# Designing a minibinder against a putative chitinase from Pseudoduganella

Target sequence: MNLTTDQLQQIAPSVGARAGEYAKALNAAMSRFGIDGPKRAAHFLAQVAHESGEFSRVRENLNYSAAGLRSTWPARFPSMEAAAPFARNPEKIANYVYANRMGNGNERSGDGWRYRGAGWIQLTGRDNHQEVARELAVIGDIGDWLSTVTGAALSAAWFWWKSGCNPLADAGNVDAISDLINIGHVTAKQGDSVGYDKRLSLTRHCLKVLS

Starting binder sequence: VLDLRLVDREEFDRFMRRLRERYPEGFRSPIFRGFKTPRELLEWVLDDYGAADPEIERRAQRLLDQYRRRKRERQ

In silico complex, binder last:
Amino acid sequence: MNLTTDQLQQIAPSVGARAGEYAKALNAAMSRFGIDGPKRAAHFLAQVAHESGEFSRVRENLNYSAAGLRSTWPARFPSMEAAAPFARNPEKIANYVYANRMGNGNERSGDGWRYRGAGWIQLTGRDNHQEVARELAVIGDIGDWLSTVTGAALSAAWFWWKSGCNPLADAGNVDAISDLINIGHVTAKQGDSVGYDKRLSLTRHCLKVLS
Amino acid sequence: VLDLRLVDREEFDRFMRRLRERYPEGFRSPIFRGFKTPRELLEWVLDDYGAADPEIERRAQRLLDQYRRRKRERQ
């Protein structure tokens, strides 16, 4: 399987002039993690494109309004007054809401901001960042590496492979893949992932483009 | 990927579905794919939603108690 520039432009039009660079990075990542042939590649590319807004999003921005904070984390922000000091302050938000989770230190550590979602699959948390850095032998700032085209492609394929998505793609099981990518586990009921209809439609499009 | 062997799977799935229906914006956060155990996920739910939603609090606590009990029994 060799993803061409033209095929990637059909899958993710907004990549534009960088499609050749992106296709090269994606081919290397897919080869490394056994994403072989058009069926596995189509399922993989669809999910990553959906998660990343056509490969455009490489870092969580966390620039919530006060109302957005309340709707997203209602117990942490029980009133507009509680949310107001955090509004439109991504670093302050990240350090508060991600404190003491996924291996992060407390709010004062700065870990929530440091280990915020990074890469096309938005790997989040110190434990997850350290795991991918160890397994992919990354030296230097892991969030910066995950935000490069090479790092974004490799970490997405690594997460896909580690989650067991290759055999699910062989079975055509978009629902199970979507559950794993969105919520970290497979559910019995179809359509439990956020955006499942769009993931399904994009998968079918990718299958057609790569056929 | 969550290891669900220590919780009632149907109860957990129904709970997660209810949580997503009630608080869809929270499910846009990438944190969900980062949890490795039901304990970690359920503790997050209690922190981020519990005080705001007594039904979610009760259900999450019940599942968390179930997980802790079954983990002790597996020792």
């Amino acid at each position: 399987m060799n993803l061409t520039t033209d095929q990637l432009q059909q899958i993710a039009p907004s990549v534009g002039a960088r499609a050749g660079e992106y296709a090269k990075a994606l081919n290397a990542a897919m080869s490394r993690f056994g994403i072989d042939g058009p069926k596995r590649a189509a399922h993989f590319l669809a999910q990553v494109a959906h998660e990343s807004g056509e490969f455009s999003r490489v870092r969580e921005n966390l620039n919530y309004s006060a109302a957005g904070l309340r709707s997203t984390w209602p117990a942490r922000f029980p009133s507009m007054e509680a949310a107001a000091p955090f509004a439109r302050n991504p670093e302050k938000i990240a350090n508060y809401v991600y404190a003491n989770r996924m291996g992060n230190g407390n709010e004062r550590s700065g870990d929530g901001w440091r280990y915020r979602g990074a890469g096309w699959i938005q790997l989040t948390g110190r434990d997850n960042h350290q795991e991918v850095a160890r397994e992919l032998a990354v030296i230097g700032d892991i969030g910066d590496w995950l935000s490069t085209v090479t790092g974004a492609a490799l970490s997405a394929a690594w997460f896909w492979w580690k989650s067991g998505c290759n055999p699910l793609a062989d079975a055509g099981n978009v629902d199970a893949i979507s559950d794993l990518i969105n919520i970290g586990h497979v559910t019995a009921k179809q359509g439990d992932s956020v955006g499942y209809d769009k993931r399904l439609s994009l998968t079918r499009h990718c299958l057609k483009v790569l056929s | 990927v969550l290891d669900l062997r220590l919780v009632d799977r149907e109860e957990f799935d129904r709970f997660m579905r209810r949580l997503r229906e009630r608080y869809p914006e929270g499910f846009r956060s990438p944190i969900f794919r980062g949890f490795k155990t039901p304990r970690e996920l359920l503790e997050w739910v209690l922190d981020d939603y519990g005080a705001a939603d007594p039904e979610i609090e009760r259900r999450a606590q019940r599942l968390l108690d179930q997980y802790r009990r079954r983990k002790r029994e597996r020792q």

The structures and binding effects described here may be plausible, but all are computed predictions rather than measurements.

## F12Q + E40F

What happens with glutamine in the binder's first helix and phenylalanine in its fourth?

Result: The pair is predicted to destabilize the complex, so the starting design remains the parent sequence. Binder F12 rests against target H185, whereas Q12 finds no lasting partner. F40 gains nothing in place of E40's faint contact with target M102. Losing the aromatic contact may be costly, but the two effects cannot be separated.

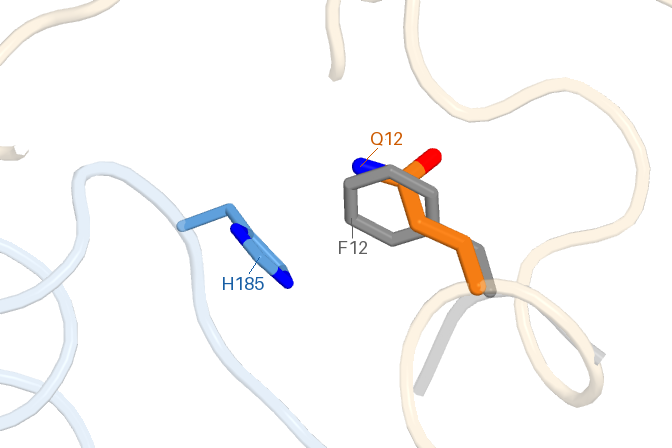
F12Q beside target H185, with the old side chain gray, the new one orange and target residues blue. Each close-up shows one of several predicted models, with close polar atoms joined by dashes; the text counts only contacts that most of the models share.

## E40Q

What does removing the charge at binder position 40 do?

Result: Predicted stability is about the same, and E40 stays. The glutamate only grazes target M102, and glutamine makes no consistent contact, suggesting that this charge matters little. Elsewhere, binder S29 loses its hydrogen bond to target Y98.

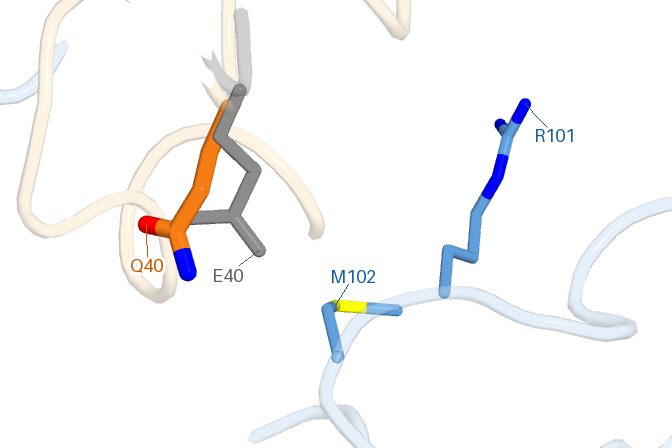
E40Q with target R101 and M102.

## D13Q

How does a longer, neutral side chain fare in helix 1?

Result: The variant is predicted to leave stability essentially unchanged and is not kept. Like D13, binder Q13 lies against target T187, and it adds hydrogen bonds to the backbone of target V186 and A188. These may merely replace bonds to water.

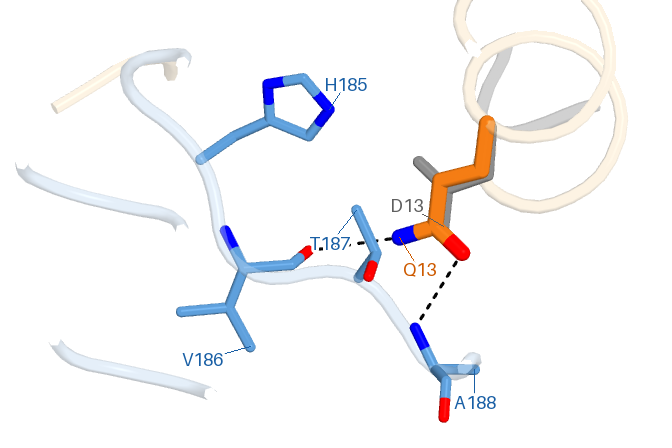
D13Q with target H185, V186, T187 and A188.

## R20N

What follows from replacing this helix 1 arginine with asparagine?

Result: Little change is predicted, and R20 remains. The arginine forms a salt bridge and a hydrogen bond with target D192 and touches V194, while the shorter N20 hardly reaches either. Binder R17 and R28 pick up contacts with D192 and V194, respectively, which may compensate.

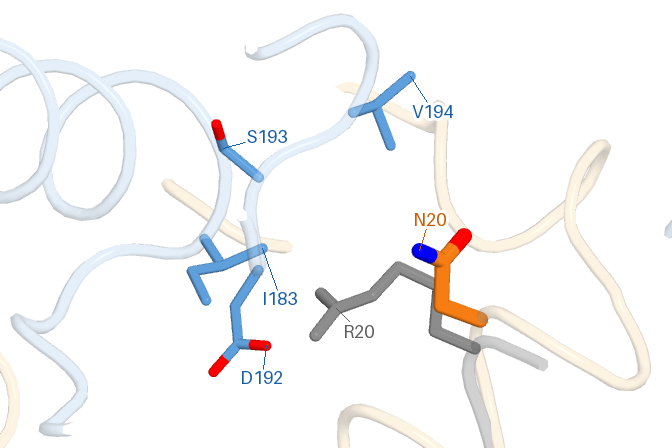
R20N with target I183, D192, S193 and V194.

## R17H

What is the effect of histidine at position 17 of the same helix?

Result: The complex is predicted to be about as stable as before, so the parent sequence stands. Binder R17 forms a salt bridge with target D192 but sits near the positive K189. Histidine gives up the bridge and hydrogen-bonds to K189, so lost attraction and relieved repulsion may cancel.

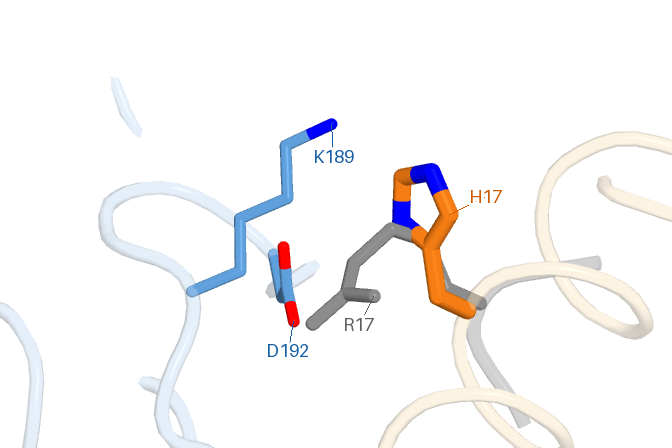
R17H with target K189 and D192.

## G26Q + F27Y

How does the complex respond to larger side chains in helix 2?

Result: The predicted effect is neutral, and neither replacement is retained. Binder Q26 meets target T72 more fully than glycine does, and Y27 covers target I183 and V194 as F27 does. The added hydroxyl finds no hydrogen-bond partner on the target.

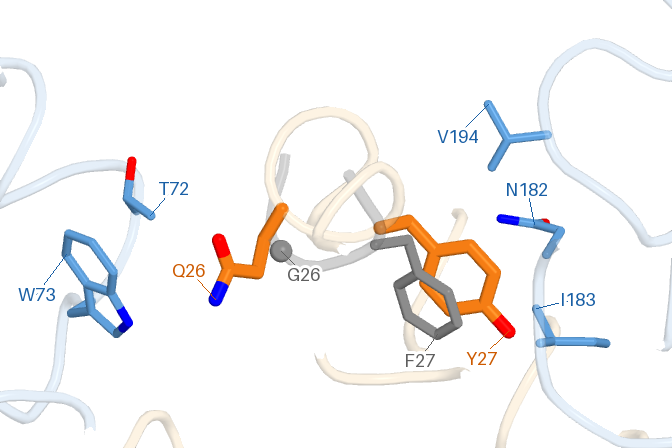
G26Q + F27Y with target T72, W73, N182, I183 and V194.

## E25K + S29Q

What comes of reversing a charge in helix 2 and lengthening a nearby loop side chain?

Result: Together they are predicted to stabilize the complex, and this variant becomes the parent sequence. Binder S29 hydrogen-bonds to target Y98, whereas Q29 lies against target T72 and W73 and hydrogen-bonds to W73. K25 has less contact with target S71 than E25 has, and binder I31 now reaches target T124. Glutamine's longer reach is a plausible explanation, though neither replacement is tested alone.

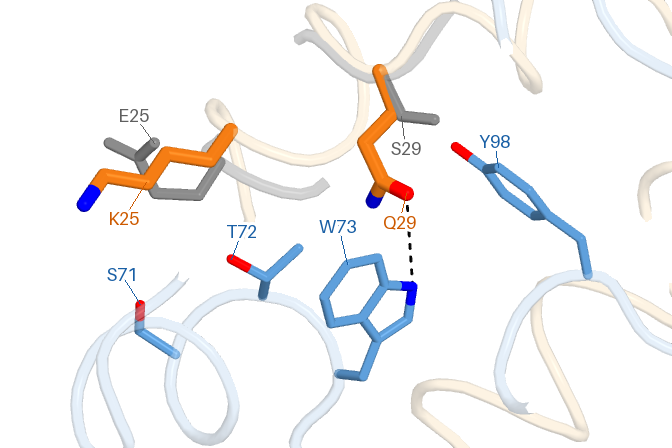
E25K + S29Q with target S71, T72, W73 and Y98.

## F27L + W44F

What if aromatic residues in helices 2 and 4 both become smaller?

Result: This variant is predicted to stabilize the complex, and both replacements join the parent sequence. Binder L27 keeps the backbone hydrogen bond to target N182 but gives up F27's contacts with I183 and V194, which binder R33 and R28 take up, respectively. F44 rests on target R101 as W44 does. Smaller residues may let their neighbors settle, but binder D13 and R17 lose interactions, so the contacts explain the gain only partly.

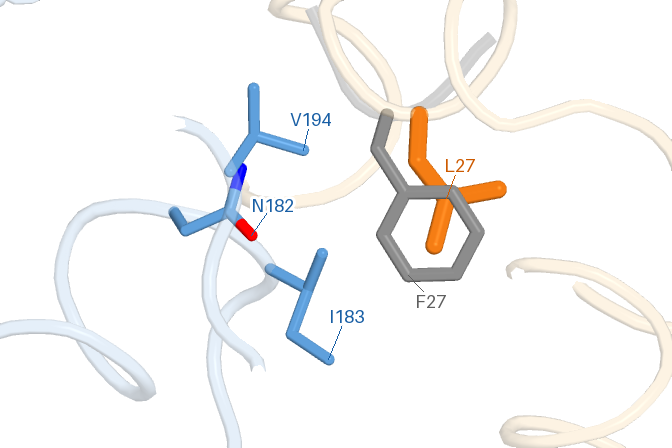
F27L with target N182, I183 and V194.

## R20I + Y49F

How do less polar side chains fare in helices 1 and 4?

Result: They are predicted to destabilize the complex and are dropped. Binder I20 cannot reproduce arginine's salt bridge and hydrogen bond with target D192. F49 still touches target P74 but lacks the hydroxyl that bonds to the T72 backbone. R20N is tolerated in an earlier parent sequence, so the lost salt bridge need not be the cause.

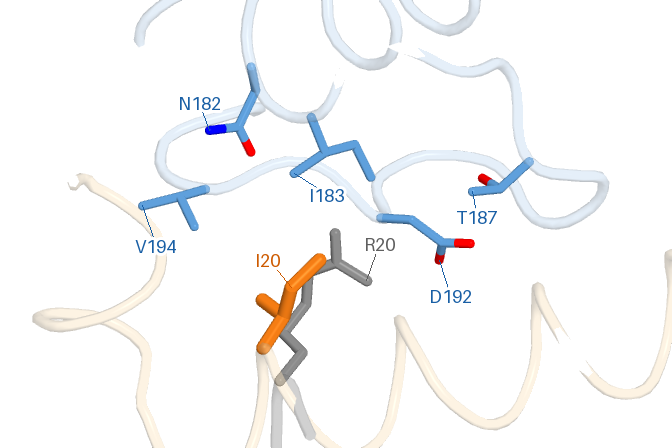
R20I with target N182, I183, T187, D192 and V194.

## L4I + A52L

What do isoleucine near the N-terminus and leucine in helix 4 bring?

Result: The combination is predicted to destabilize the complex, leaving the parent sequence unchanged. Binder position 4 still touches target H185, and position 52 still touches P74 and A75. Binder D48 loses contact with target W73, perhaps because leucine crowds that loop, but the contacts offer no clear explanation.

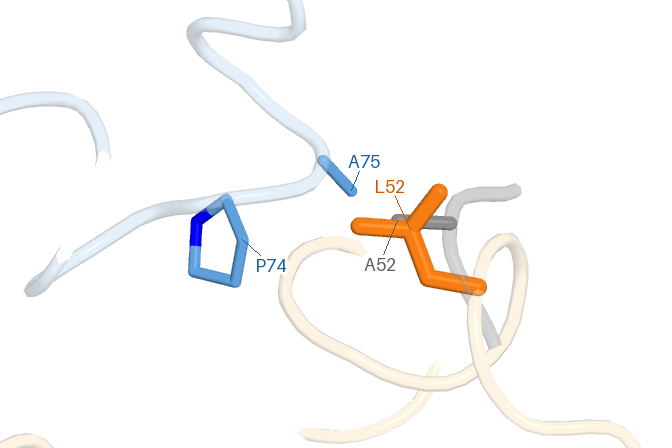
A52L with target P74 and A75.

## P30I + R33Y

What happens when helix 3 receives an isoleucine and a tyrosine?

Result: The pair is predicted to destabilize the complex strongly and is discarded. Binder P30 fits against target E60 and Q122, while I30 has no stable contact. R33 forms a salt bridge with target E51, hydrogen-bonds to the I121 and I181 backbones, and touches F159 and I183. Y33 loses all of these, making only a backbone hydrogen bond to target N128, and the binder shifts position. Helix 3 appears to be an anchor, though the blame cannot be divided.

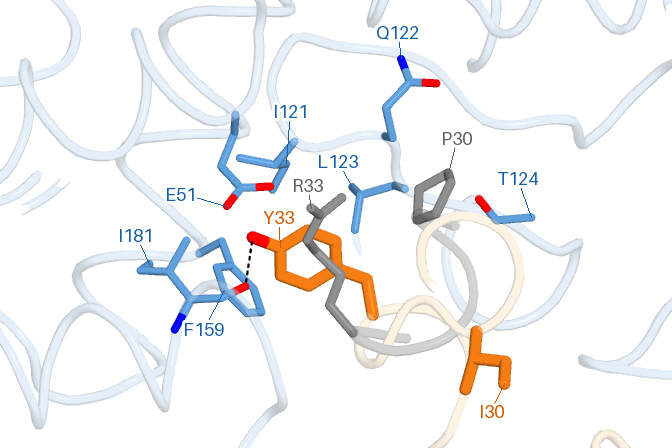
P30I + R33Y with target E51, I121, Q122, T124, F159 and I181.

## R20F + R33K

What if these arginines in helices 1 and 3 become phenylalanine and lysine?

Result: The replacements are predicted to destabilize the complex, and both arginines stay. Binder F20 trades the polar interactions with target D192 for contact with I183. K33 keeps the salt bridge to target E51 and the bonds to I121 and I181, but binder L27 loses its hydrogen bond to target N182. Either replacement could be responsible.

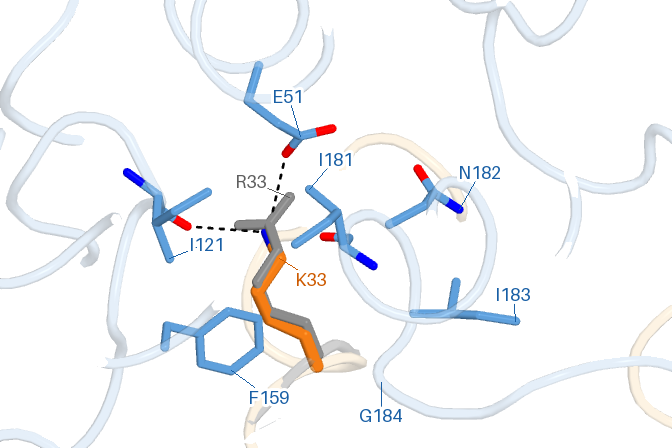
R33K with target E51, I121, F159, I181, N182 and I183.

## R33K

What does the lysine do by itself?

Result: Alone, it is also predicted to destabilize the complex and is not adopted. Binder K33 retains the bridge to target E51 and the bond to I121, though here not the bond to I181. As in the previous variant, binder L27's bond to target N182 disappears. Positive charge seems insufficient: arginine's broad, flat guanidinium group probably suits this cluster of acceptors better.

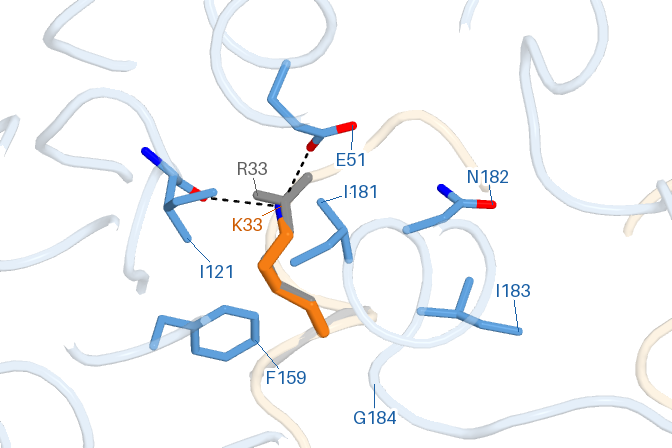
R33K with target E51, I121, F159, I181, N182 and I183.

## A51S

How does adding a hydroxyl in helix 4 affect the complex?

Result: No appreciable change is predicted, so A51 remains. At this binder position, alanine and serine both just brush target A75, and the hydroxyl forms no bond across the interface.

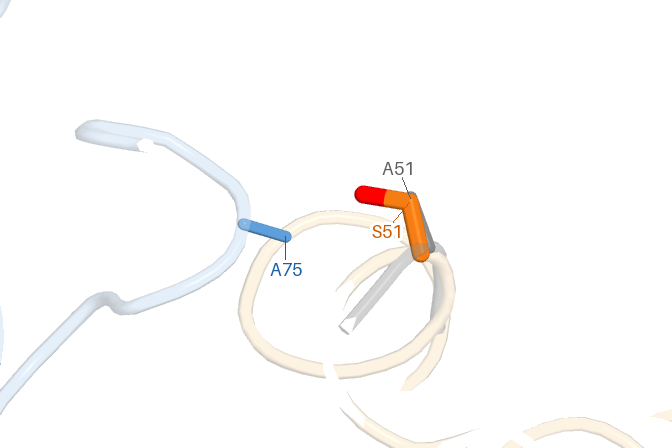
A51S with target A75.

## Y23Q + L27I

What follows from glutamine in the loop before helix 2 and isoleucine within that helix?

Result: This variant is predicted to destabilize the complex markedly and is set aside. Binder Q23 loses tyrosine's contact with target P74. I27 loses the backbone bond to target N182 and only skims T72, while binder Q29 lets go of target T72 and W73. Removing the ring or adding a β-branched residue may distort this stretch of the binder.

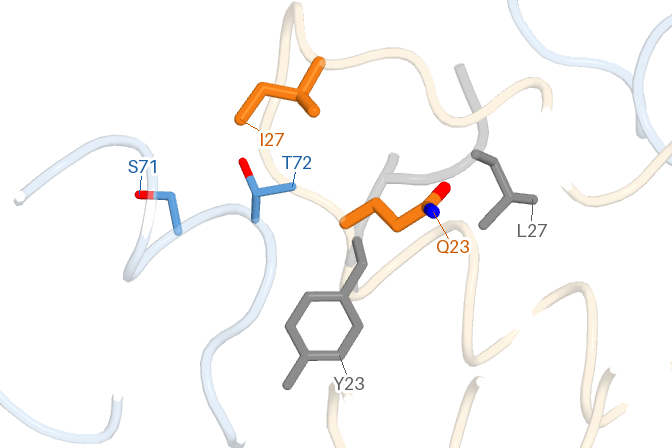
Y23Q + L27I with target S71 and T72, the old binder superimposed on the new pose.

## D48S

What is the effect of exchanging aspartate for serine in helix 4?

Result: The replacement is predicted to stabilize the complex and enters the parent sequence. Binder D48 touches target W73 and forms salt bridges with R76 and R101, whereas S48 keeps only the backbone hydrogen bond with target A75. However, binder E43 now pairs with target R101, and F44 moves from R101 to V97 and Y98. The small, neutral residue seems to permit a rearrangement worth more than the lost bridges.

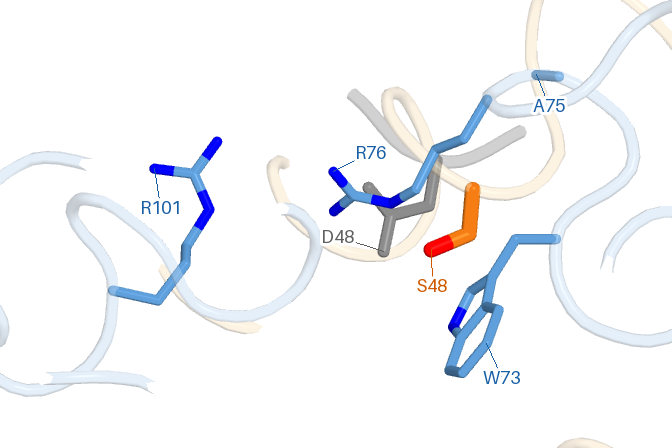
D48S with target W73, A75, R76 and R101.

## F32H

How does a polar ring fare in helix 3?

Result: Histidine is predicted to destabilize the complex, so F32 stays. Binder F32 only lightly touches target N182, I183 and G184, while H32 contacts N182 and I183 and hydrogen-bonds to the N182 backbone. Meanwhile, binder L27 loses its own bond to N182, and binder L2 and M16 lose contact with target H185. The new bond apparently comes at the expense of the surrounding fit.

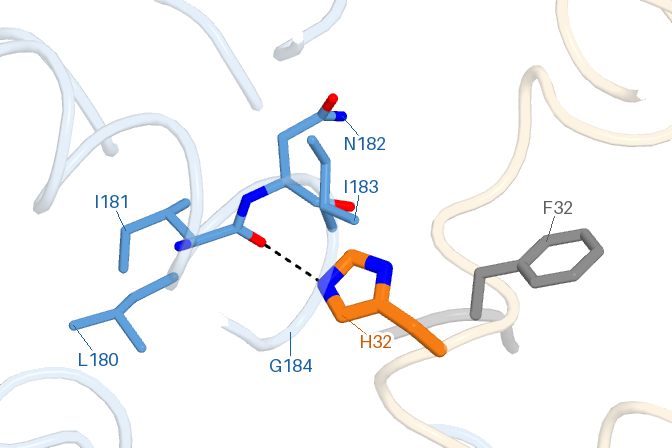
F32H with target L180, I181, N182, I183 and G184.

## F32L + K36Y

What happens with leucine in helix 3 and tyrosine in the following loop?

Result: These replacements are predicted to destabilize the complex and are not kept. Binder L32 gains contact and a backbone hydrogen bond with target I183. Y36 lies against target R101 and M102, giving up lysine's salt bridge to E131. As with F32H, binder L27 loses target N182 and binder M16 loses H185. This hints that F32 supports its neighbors, although the lost bridge may also matter.

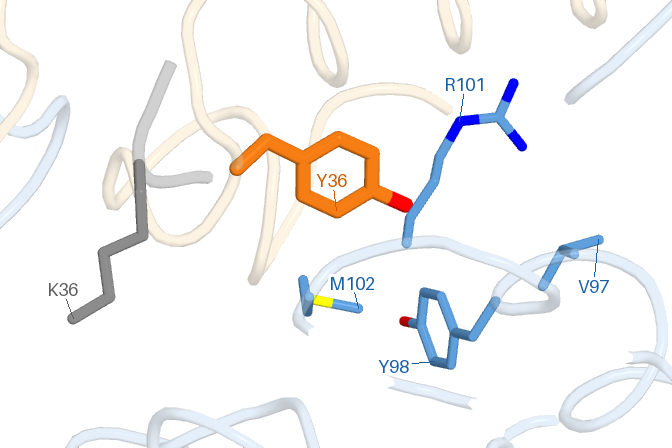
K36Y with target V97, Y98, R101 and M102, the old binder superimposed on the new pose.

## The resulting design

The best design carries E25K + F27L + S29Q + W44F + D48S. Together these are predicted to stabilize the complex greatly relative to the start, with a confidently modelled interface.

Final binder sequence: VLDLRLVDREEFDRFMRRLRERYPKGLRQPIFRGFKTPRELLEFVLDSYGAADPEIERRAQRLLDQYRRRKRERQ

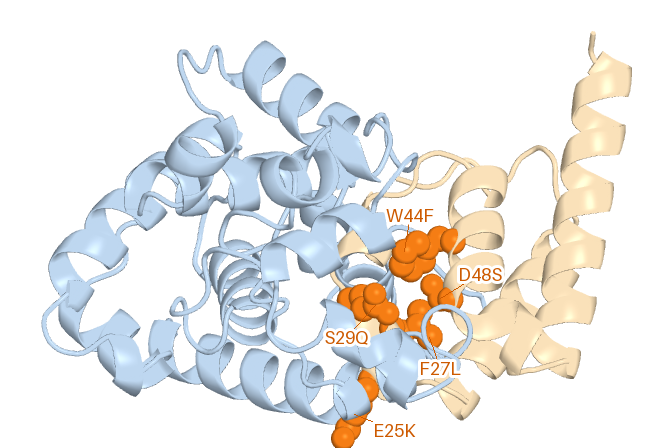
The final complex, with the target pale blue, the binder pale orange and side chains that differ from the start as orange spheres.

## What this target wants from a binder

The predictions favor arginine at binder position 33, reaching target E51 and the I121 and I181 backbones. Even lysine falls short. Around it, the favored design keeps P30 against target E60 and Q122, hydrophobic I31 against Y98, M102 and T124, phenylalanine at 32, and positive K36 opposite target E131.

Near target W73, the predictions favor the longer polar Q29, tested only with K25. They also favor the smaller hydrophobic pair L27 and F44, and small, neutral serine at 48. Binder E43 and D47 supply negative charge for target R101, while Y49 and A52 cover target P74. At the binder's N-terminal end, nonpolar L2, L4, F12 and M16 gather around target H185.

Binder positions 13, 17, 20, 40 and 51 each tolerate the polar replacement tested alone. The predictions argue most strongly against P30I + R33Y and Y23Q + L27I, and also against both variants with a hydrophobic residue at 20. They give little reason to add hydrogen bonds for their own sake, especially where the bond from binder L27's backbone to target N182 is lost.